# Antibody Design Against a Megasphaera Flavodoxin Family Protein

The target is a flavodoxin family protein from Megasphaera, possibly a single domain of it: MNAIVVYSSQTGRTKQIAQAVVSGLPEGTPCVSVDEMPKDLSGYDCVFVGFWSDKDQADPKGQEALRQIKNDNVAVFCNPS

The starting antibody Fv, with heavy (HC) and light (LC) chains each numbered sequentially: VH: QVQLVQSGAEVKKPGESVKVSCKASGYSLIHAFVHWVRQAPGQGLEWMGWIHILVNLIQYNEKFKGRVTITADKSTSTAYMELSSLRSEDTAVYYCARDTIEDIYWGQGTTVTVSS VL: DIQMTQSPSSLSASVGDRVTITCKASQNIYSYLAWYQQKPGKAPKLLISSASNLGSGVPSRFSGSGSGTDFTLTISSLQPEDFATYFCQQFYSAPNTFGQGTKVEIK

Co-folded model of the target and the binder:
């Protein structure tokens, strides 16, 4: 399983959740912010996307990540507000 | 070229509901944000909400929360918008739009007429 | 809600003119702004995404600029097919509100 974890974090809380997610994945699994996200994710079997929410809306950077993702196996996680 | 095909025009009475469908020709909608936007005659555009079908995330315009339900069928790659408790001011053209990093494509629109 | 105010509400111009339309947000939306063109009886068409990114197949005479609260759509040399209404939309915070539109008429 070749996975990547992508997160959007404002206060660091979503990043901490992303780090916990990656700790359950194979060693060397990338854990990057949306700003550091590779343009081409086709080499990954699974993509994990973390975001924070504002007024029940996924944050704008989290939405940007989802717009770029063409993988079929995607899981999302969020920082509860 | 991506084309979004929406269900046909509807004529409704106040208090009824309408359900509009949206499907892309030759492409899947599951990786996109699908927006619903309406336009009353001679008026501007009003955003109603979006769904991301693959991960089943949904956002509504609070103005319509309680009356609008946005859903999708992942197996048929089809998005739906249902508006309940219709009023005459809901008379409008309803559009779906496929939103990806590459571009945004709009359906042809579905005219919904609410009259007594 | 974030209010989007366009200026002017309408304008008349000749083929070949430079046309400028502005859009002001009631609060900072960074660059989460799109521009659309709509012709009568047709669905809107994307012109500009993320304030400045030209949409697919859109002629290079269209350009967008700005960030924060003040945004501009420019048509460098107006063509007959550019007769339309133009809308901005913010997608920073729900509801993803549109401006009221700017009608461009050919003299």
């Amino acid at each position: 399983m070749n996975a990547i974890v992508v997160y959007s974090s404002q206060t660091g809380r979503t990043k901490q959740i992303a780090q916990a997610v990656v700790s359950g994945l194979p060693e060397g699994t990338p854990c990057v912010s949306v700003d550091e996200m590779p343009k081409d994710l086709s080499g990954y079997d699974c993509v994990f996307v973390g975001f924070w929410s504002d007024k029940d809306q996924a944050d704008p950077k989290g939405q940007e990540a989802l717009r770029q993702i063409k993988n079929d196996n995607v899981a999302v996680f969020c920082n509860p507000s | 070229q991506v084309q979004l095909v929406q269900s046909g025009a509807e004529v409704k009475k106040p208090g009824e509901s309408v359900k509009v469908s949206c499907k892309a020709s030759g492409y899947s909608l599951i990786h996109a944000f699908v927006h619903w936007v309406r336009q009353a005659p001679g008026q501007g555009l009003e955003w109603m909400g979006w769904i991301h079908i693959l991960v089943n995330l949904i956002q509504y315009n609070e103005k319509f929360k309680g009356r609008v339900t946005i859903t999708a069928d992942k197996s048929t790659s089809t998005a739906y918008m249902e508006l309940s408790s219709l009023r005459s001011e809901d008379t409008a053209v309803y559009y779906c739009a496929r939103d990806t990093i590459e571009d945004i494509y709009w359906g042809q629109g579905t005219t919904v007429t609410v009259s007594s | 809600d974030i209010q989007m105010t366009q200026s002017p509400s309408s304008l008349s111009a000749s083929v070949g003119d430079r046309v400028t339309i502005t859009c002001k947000a009631s609060q900072n939306i960074y660059s989460y702004l799109a521009w659309y063109q709509q012709k009568p009886g047709k669905a809107p068409k994307l012109l500009i995404s993320s304030a400045s990114n030209l949409g697919s197949g859109v002629p290079s005479r269209f350009s967008g600029s700005g960030s924060g609260t003040d945004f501009t759509l420019t048509i460098s040399s107006l063509q007959p097919e550019d007769f339309a209404t133009y809308f901005c939309q913010q997608f920073y915070s729900a509801p993803n509100t549109f401006g009221q539109g700017t009608k461009v008429e050919i003299k």

All structures and binding changes here are computed predictions, not experimental observations.

## Round 1: HC Leu54

We change HC leucine 54 to tyrosine. This CDR-H2 leucine rests against target Asp72 and Val74.

It would seem that the change leaves predicted affinity far lower than that of the reference, our best design so far. No reliable bound structure emerges, so we can only infer that an aromatic ring is too bulky here.

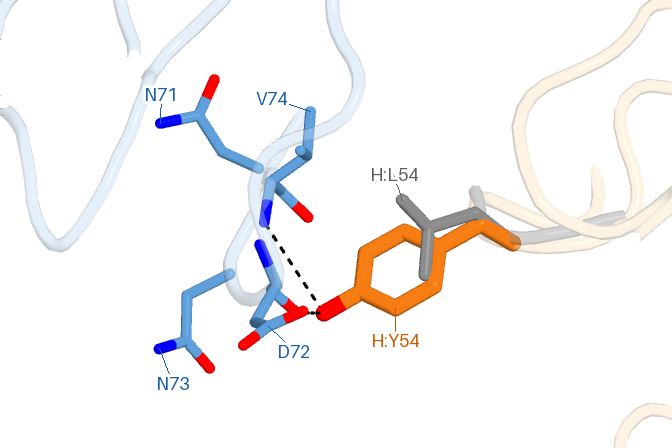
HC leucine 54 to tyrosine beside target Asn71, Asp72, Asn73 and Val74, with the old side chain gray, the new one orange and the target blue. These views use one predicted model apiece and draw its polar contacts as dashes; the discussion ignores those that don't recur across predictions.

## Round 2: HC Phe33

Next is HC phenylalanine 33 to glutamine, in CDR-H1. The ring lies against target Gln63, Leu66 and Arg67, all in a helix.

Computed against the reference, the outcome is negative for binding. Gln33 hydrogen bonds to Gln63 and Arg67, and HC His52 takes over contact with Leu66. However, HC Glu102 loses its salt bridge to target Lys70, and LC Tyr32 releases target Glu64. The new bonds apparently do not repay these losses.

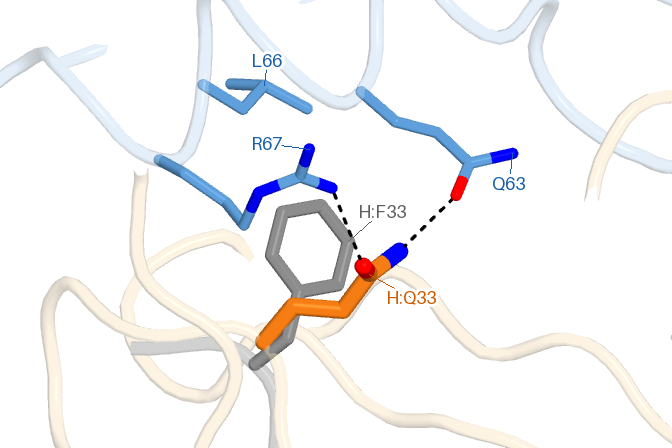
HC phenylalanine 33 to glutamine, with target Gln63, Leu66 and Arg67.

## Round 3: LC Asn96

In CDR-L3, we change LC asparagine 96 to proline. The asparagine only grazes target Gln57.

The modelled interaction is undermined by this change. Pro96 makes no lasting target contact, although HC Lys65 gains a salt bridge to target Asp56. Proline restricts the backbone and lacks a polar side chain, and either may disadvantage this loop.

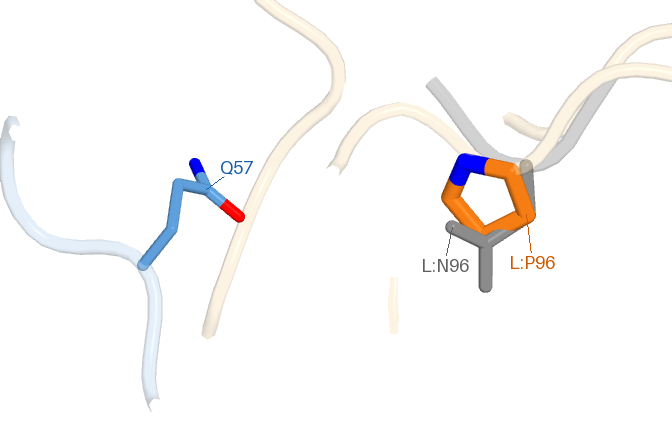
LC asparagine 96 to proline, with target Gln57.

## Round 4: LC Phe91

Consider LC phenylalanine 91 to methionine. This CDR-L3 ring just brushes target Arg67.

The variant is predicted to bind better and becomes the reference. Met91 has no persistent contact with the target, so the contacts do not explain the gain. A flexible side chain might help neighboring loops settle.

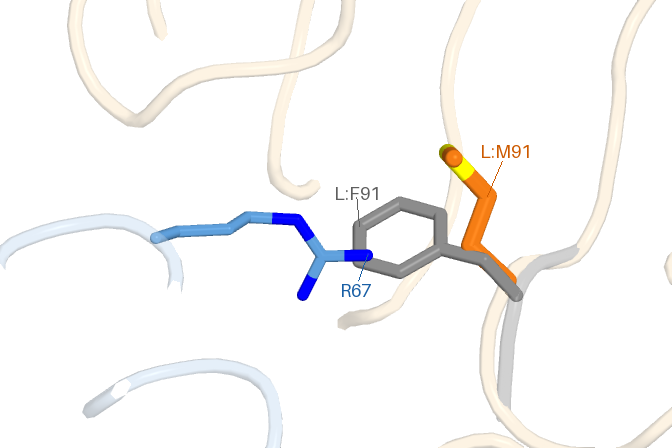
LC phenylalanine 91 to methionine, with target Arg67.

## Round 5: LC Ser93

Nearby, we change LC serine 93 to glutamate. The serine makes marginal contact with target Gln57.

If the binder takes on this change, its engagement is expected to be impaired. Glu93 still only skims Gln57, which explains little. One possibility is repulsion, since that target loop carries Asp54 and Asp56.

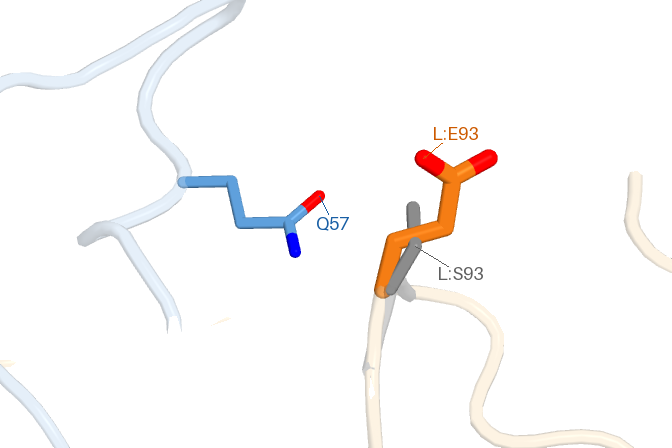
LC serine 93 to glutamate, with target Gln57.

## Round 6: HC Gln59

We return to CDR-H2 for HC glutamine 59 to threonine. The glutamine leans on target Gln57.

Predicted affinity comes out higher, and Thr59 joins the reference. It touches target Asp56 and Gln57 and hydrogen bonds to the Asp56 backbone. HC Trp50 now also meets Gln57, while LC Asn96 hydrogen bonds to it. A short hydroxyl side chain seems to anchor this loop while leaving room for its neighbors.

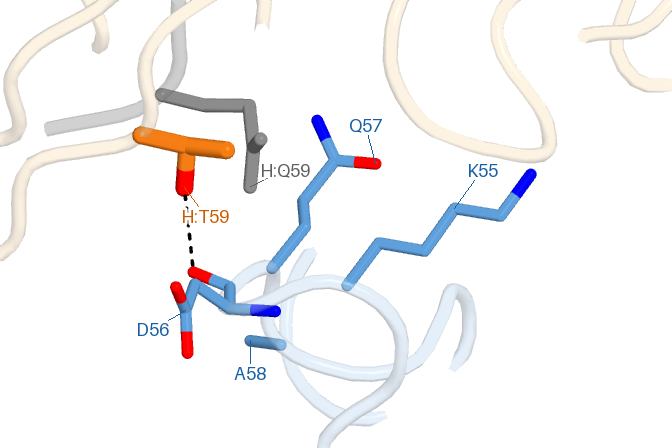
HC glutamine 59 to threonine, with target Lys55, Asp56, Gln57 and Ala58.

## Round 7: HC Thr59

Now we change HC threonine 59 to isoleucine. The threonine contacts target Asp56 and Gln57 and bonds to the backbone of the former.

Relative to the reference, the computed outcome is strongly negative. Ile59 touches both residues, but the backbone hydrogen bond disappears, as does the bond from LC Asn96 to Gln57. Both side chains are beta-branched, so the comparison suggests that the hydroxyl matters, perhaps along with threonine's smaller size.

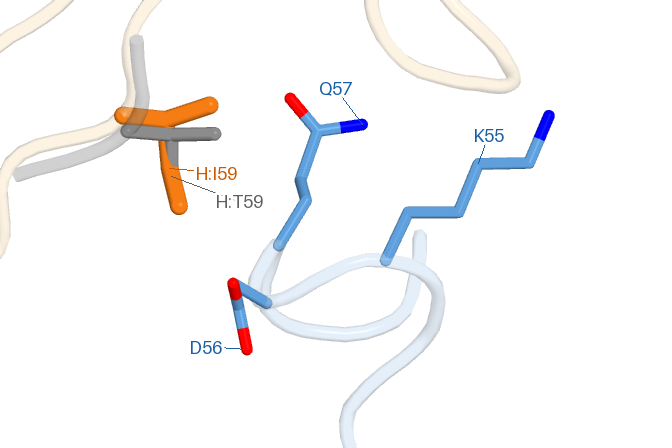
HC threonine 59 to isoleucine, with target Lys55, Asp56 and Gln57.

## Round 8: HC Leu54

This round changes HC leucine 54 to tryptophan, where the leucine meets target Asp72 and Val74.

Due to the change, the predicted interaction is severely undermined. Trp54 keeps both contacts and bonds to the Asp72 backbone, but HC His31 loses its hydrogen bond to Asp72. As with tyrosine, the likely problem is a large ring in a space suited to leucine.

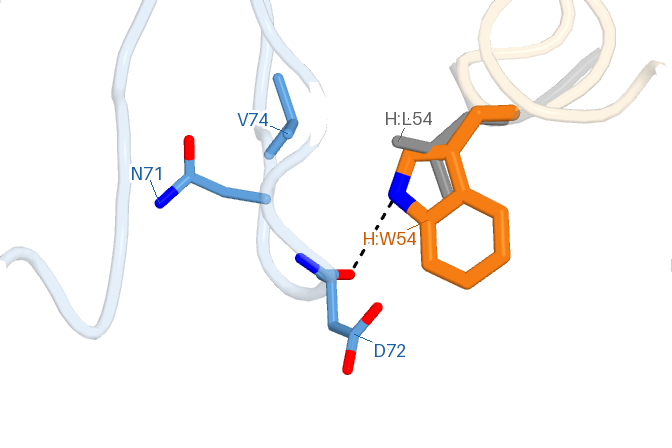
HC leucine 54 to tryptophan, with target Asn71, Asp72 and Val74.

## Round 9: HC Asp99

In CDR-H3, we change HC aspartate 99 to tyrosine. The aspartate lies against target Arg67 and forms a salt bridge with it.

The variant is predicted to bind about equally, and we keep the aspartate. Tyr99 hardly reaches Arg67. Other losses include the HC Glu102 salt bridge to target Lys70, while HC Trp50 gains a hydrogen bond to target Gln57. These salt bridges may be worth little overall, since forming them means giving up bound water.

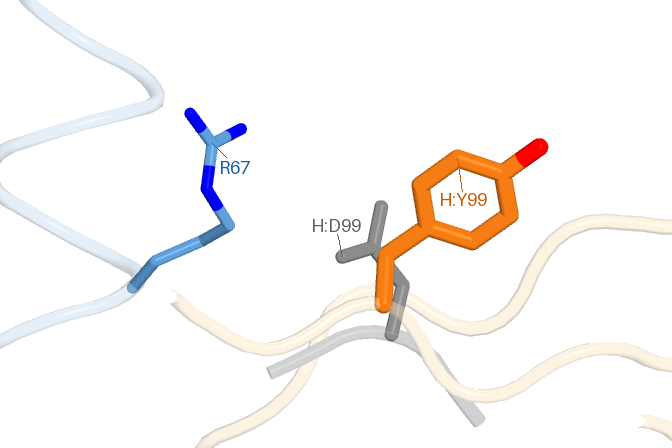
HC aspartate 99 to tyrosine, with target Arg67.

## Round 10: LC Ala94

Take LC alanine 94 to valine. This CDR-L3 alanine touches target Gln57 and hydrogen bonds to it through its own backbone.

With valine, modelled engagement is impaired. Val94 retains both interactions, but HC Trp50 and LC Asn96 lose hold of Gln57, and HC Thr59 packs less against target Asp56. The branched side chain may crowd this cluster.

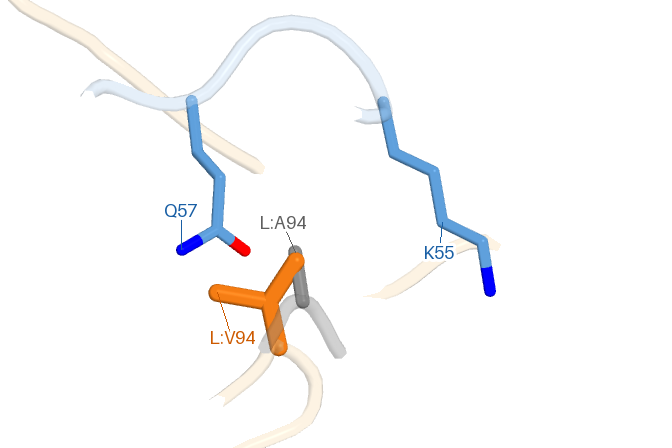
LC alanine 94 to valine, with target Lys55 and Gln57.

## Round 11: LC Ser93

We change LC serine 93 to glycine. In the current reference, the serine lightly brushes target Asp54, Lys55 and Gln57.

It would seem that predicted affinity stays about where it was, and serine remains. Gly93 only grazes Gln57. The serine side chain probably contributes little, so glutamate's earlier penalty more likely came from added charge or bulk.

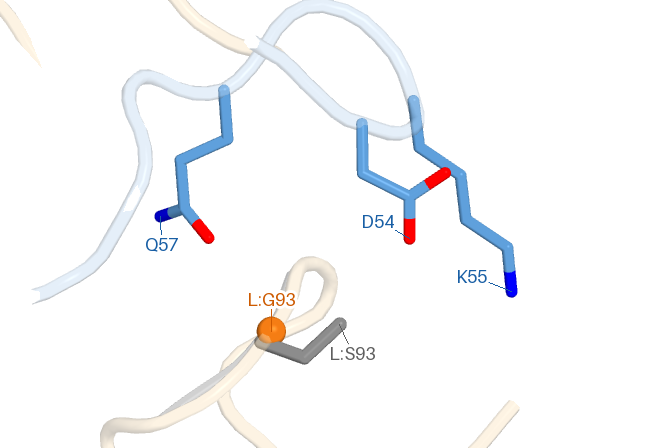
LC serine 93 to glycine, with target Asp54, Lys55 and Gln57.

## Round 12: HC His52 and HC Asp99

Two changes come together: HC histidine 52 to leucine and HC aspartate 99 to tyrosine. The CDR-H2 histidine has slight contact with target Leu66, and the aspartate pairs with target Arg67.

Computed against the reference, the pair is strongly negative for binding and yields no trustworthy bound structure. Tyr99 alone was neutral on this same reference, so suspicion falls on Leu52, by itself or in combination.

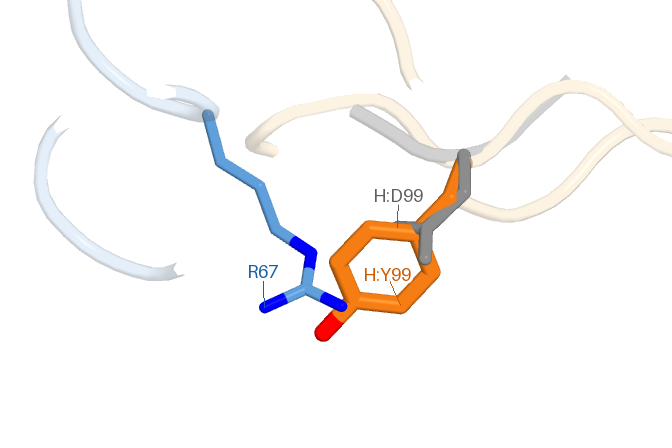
HC aspartate 99 to tyrosine near target Arg67, with the variant overlaid on the earlier design's pose.

## Round 13: HC Thr100 and LC Ala94

We combine HC threonine 100 to tyrosine with LC alanine 94 to serine. The CDR-H3 threonine scarcely touches target Arg67, while the alanine contacts target Gln57 and bonds to it through the backbone.

The predicted interaction is reinforced, and both changes enter the reference. Tyr100 lies against Arg67 and hydrogen bonds to the backbone of target Ile69. Ser94 still touches Gln57 but lacks the backbone bond, and HC Trp50 now bonds to that glutamine. HC Ile101 trades its packing against target Arg67 and Gln68 for a backbone-to-backbone bond with Arg67.

Aromatic rings pair well with arginine, and serine is small enough to avoid crowding. Neither change was tested alone, however, so we cannot divide the credit.

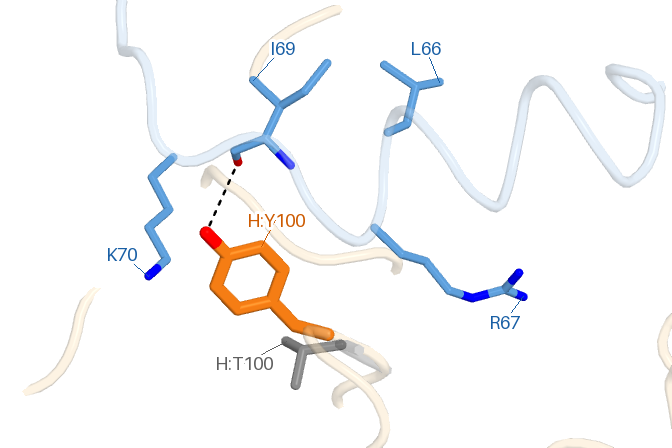
HC threonine 100 to tyrosine, with target Leu66, Arg67, Ile69 and Lys70.

## Round 14: HC Leu57

Next we change HC leucine 57 to methionine. This CDR-H2 leucine sits against Phe51 on a target strand.

The variant is expected to bind about as well, and leucine stays. Met57 keeps Phe51 and also reaches target Ala58 and Leu66. The cost of ordering a more flexible side chain may cancel the extra contact.

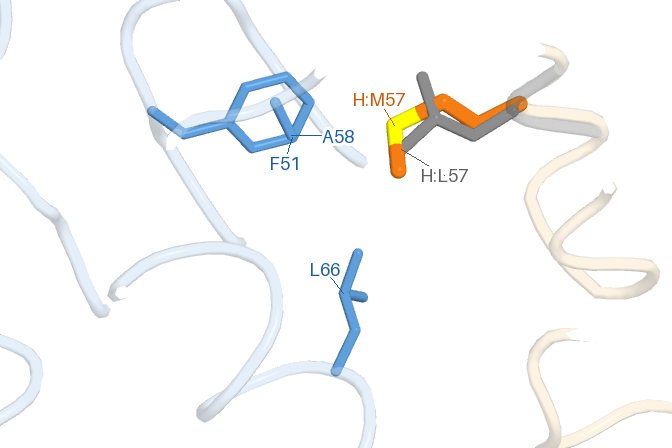
HC leucine 57 to methionine, with target Phe51, Ala58 and Leu66.

## Round 15: HC Phe33

We change HC phenylalanine 33 to threonine, replacing the ring that covers target Gln63, Leu66 and Arg67.

If the binder takes on threonine, its predicted engagement is roughly preserved, and the reference stands. Thr33 touches only Arg67, but HC His52 now packs against Leu66 and bonds to its backbone, which may compensate. Histidine did the same with Gln33, but this time no contacts are lost elsewhere.

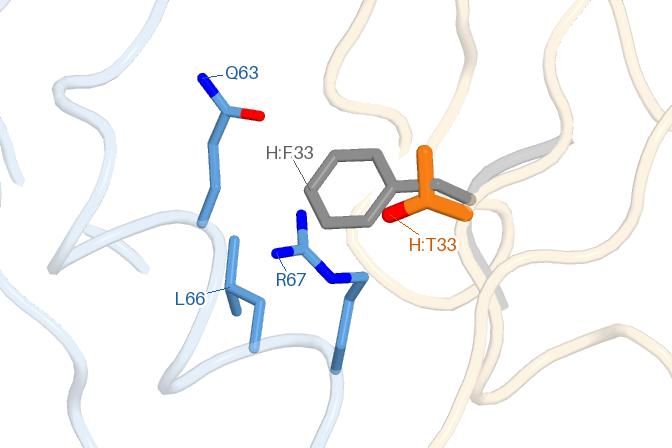
HC phenylalanine 33 to threonine, with target Gln63, Leu66 and Arg67.

## Round 16: HC Phe33

Now consider HC phenylalanine 33 to aspartate, facing the same target Gln63, Leu66 and Arg67.

The change appears to leave predicted affinity far lower, with no dependable bound structure. Threonine was tolerated, so loss of the ring is an unlikely sole cause. Burying a charge beside Leu66 may be too costly, even with Arg67 nearby.

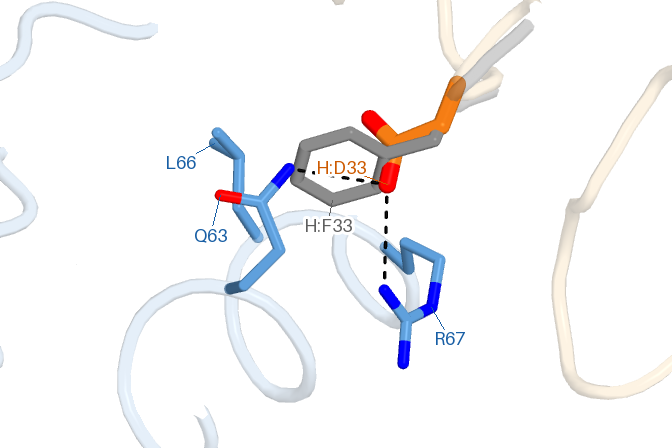
HC phenylalanine 33 to aspartate, with target Gln63, Leu66 and Arg67.

## Round 17: HC His52

We change HC histidine 52 to threonine. The histidine only brushes target Leu66.

Against the reference, the computed outcome is strongly negative. Thr52 holds no stable target contact, but losing so faint a touch hardly explains the drop. Together with round 12, this suggests that histidine supports the shape of CDR-H2 or its neighbors.

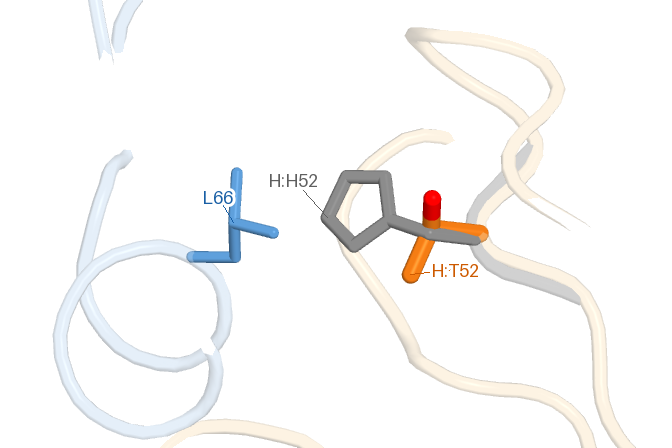
HC histidine 52 to threonine, with target Leu66.

## The Resulting Design

The best design is the reference from round 13, which carries HC Thr59, HC Tyr100, LC Met91 and LC Ser94. It is predicted to bind far better than the start, with a confidently modelled interface.

Its sequence is: VH: QVQLVQSGAEVKKPGESVKVSCKASGYSLIHAFVHWVRQAPGQGLEWMGWIHILVNLITYNEKFKGRVTITADKSTSTAYMELSSLRSEDTAVYYCARDYIEDIYWGQGTTVTVSS VL: DIQMTQSPSSLSASVGDRVTITCKASQNIYSYLAWYQQKPGKAPKLLISSASNLGSGVPSRFSGSGSGTDFTLTISSLQPEDFATYFCQQMYSSPNTFGQGTKVEIK

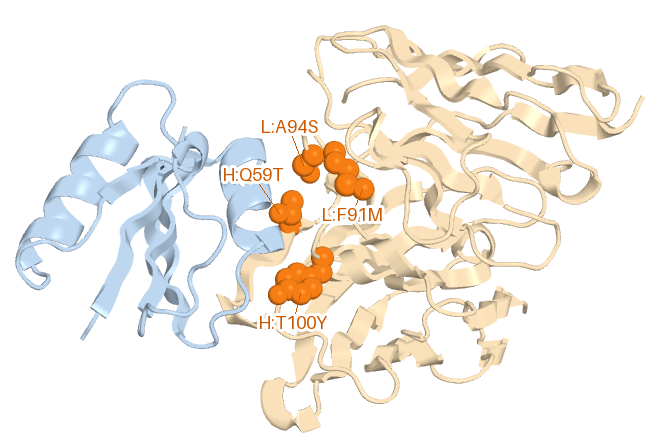
The final complex, with the target pale blue, the binder pale orange and the side chains that differ from the start as orange spheres.

## What This Target Wants

At the target's Asp56–Gln57 loop, the predictions favor compact polar partners. HC Thr59 bonds to the Asp56 backbone, while HC Trp50, LC Asn96 and a small residue at LC 94 surround Gln57. They disfavor isoleucine at HC 59, and glutamate at LC 93, valine at LC 94 and proline at LC 96.

Along the target helix, the favored design surrounds Arg67 with HC Phe33, Trp50, Asp99 and Tyr100. Position 33 tolerates threonine, but glutamine and especially aspartate fare worse, and the Asp99 salt bridge appears dispensable. LC Tyr32 and Tyr92 cover target Pro60, and HC His31 bonds to target Lys70, Asn71 and Asp72, though none of these three binder residues was varied.

Target Phe51, Val74 and Val76 are met by moderately sized hydrophobic side chains at HC 54, 55 and 57. The predictions accept methionine at 57 but weigh heavily against tyrosine or tryptophan at 54. They also favor keeping HC His52 and LC Met91, although both make little or no direct contact with the target.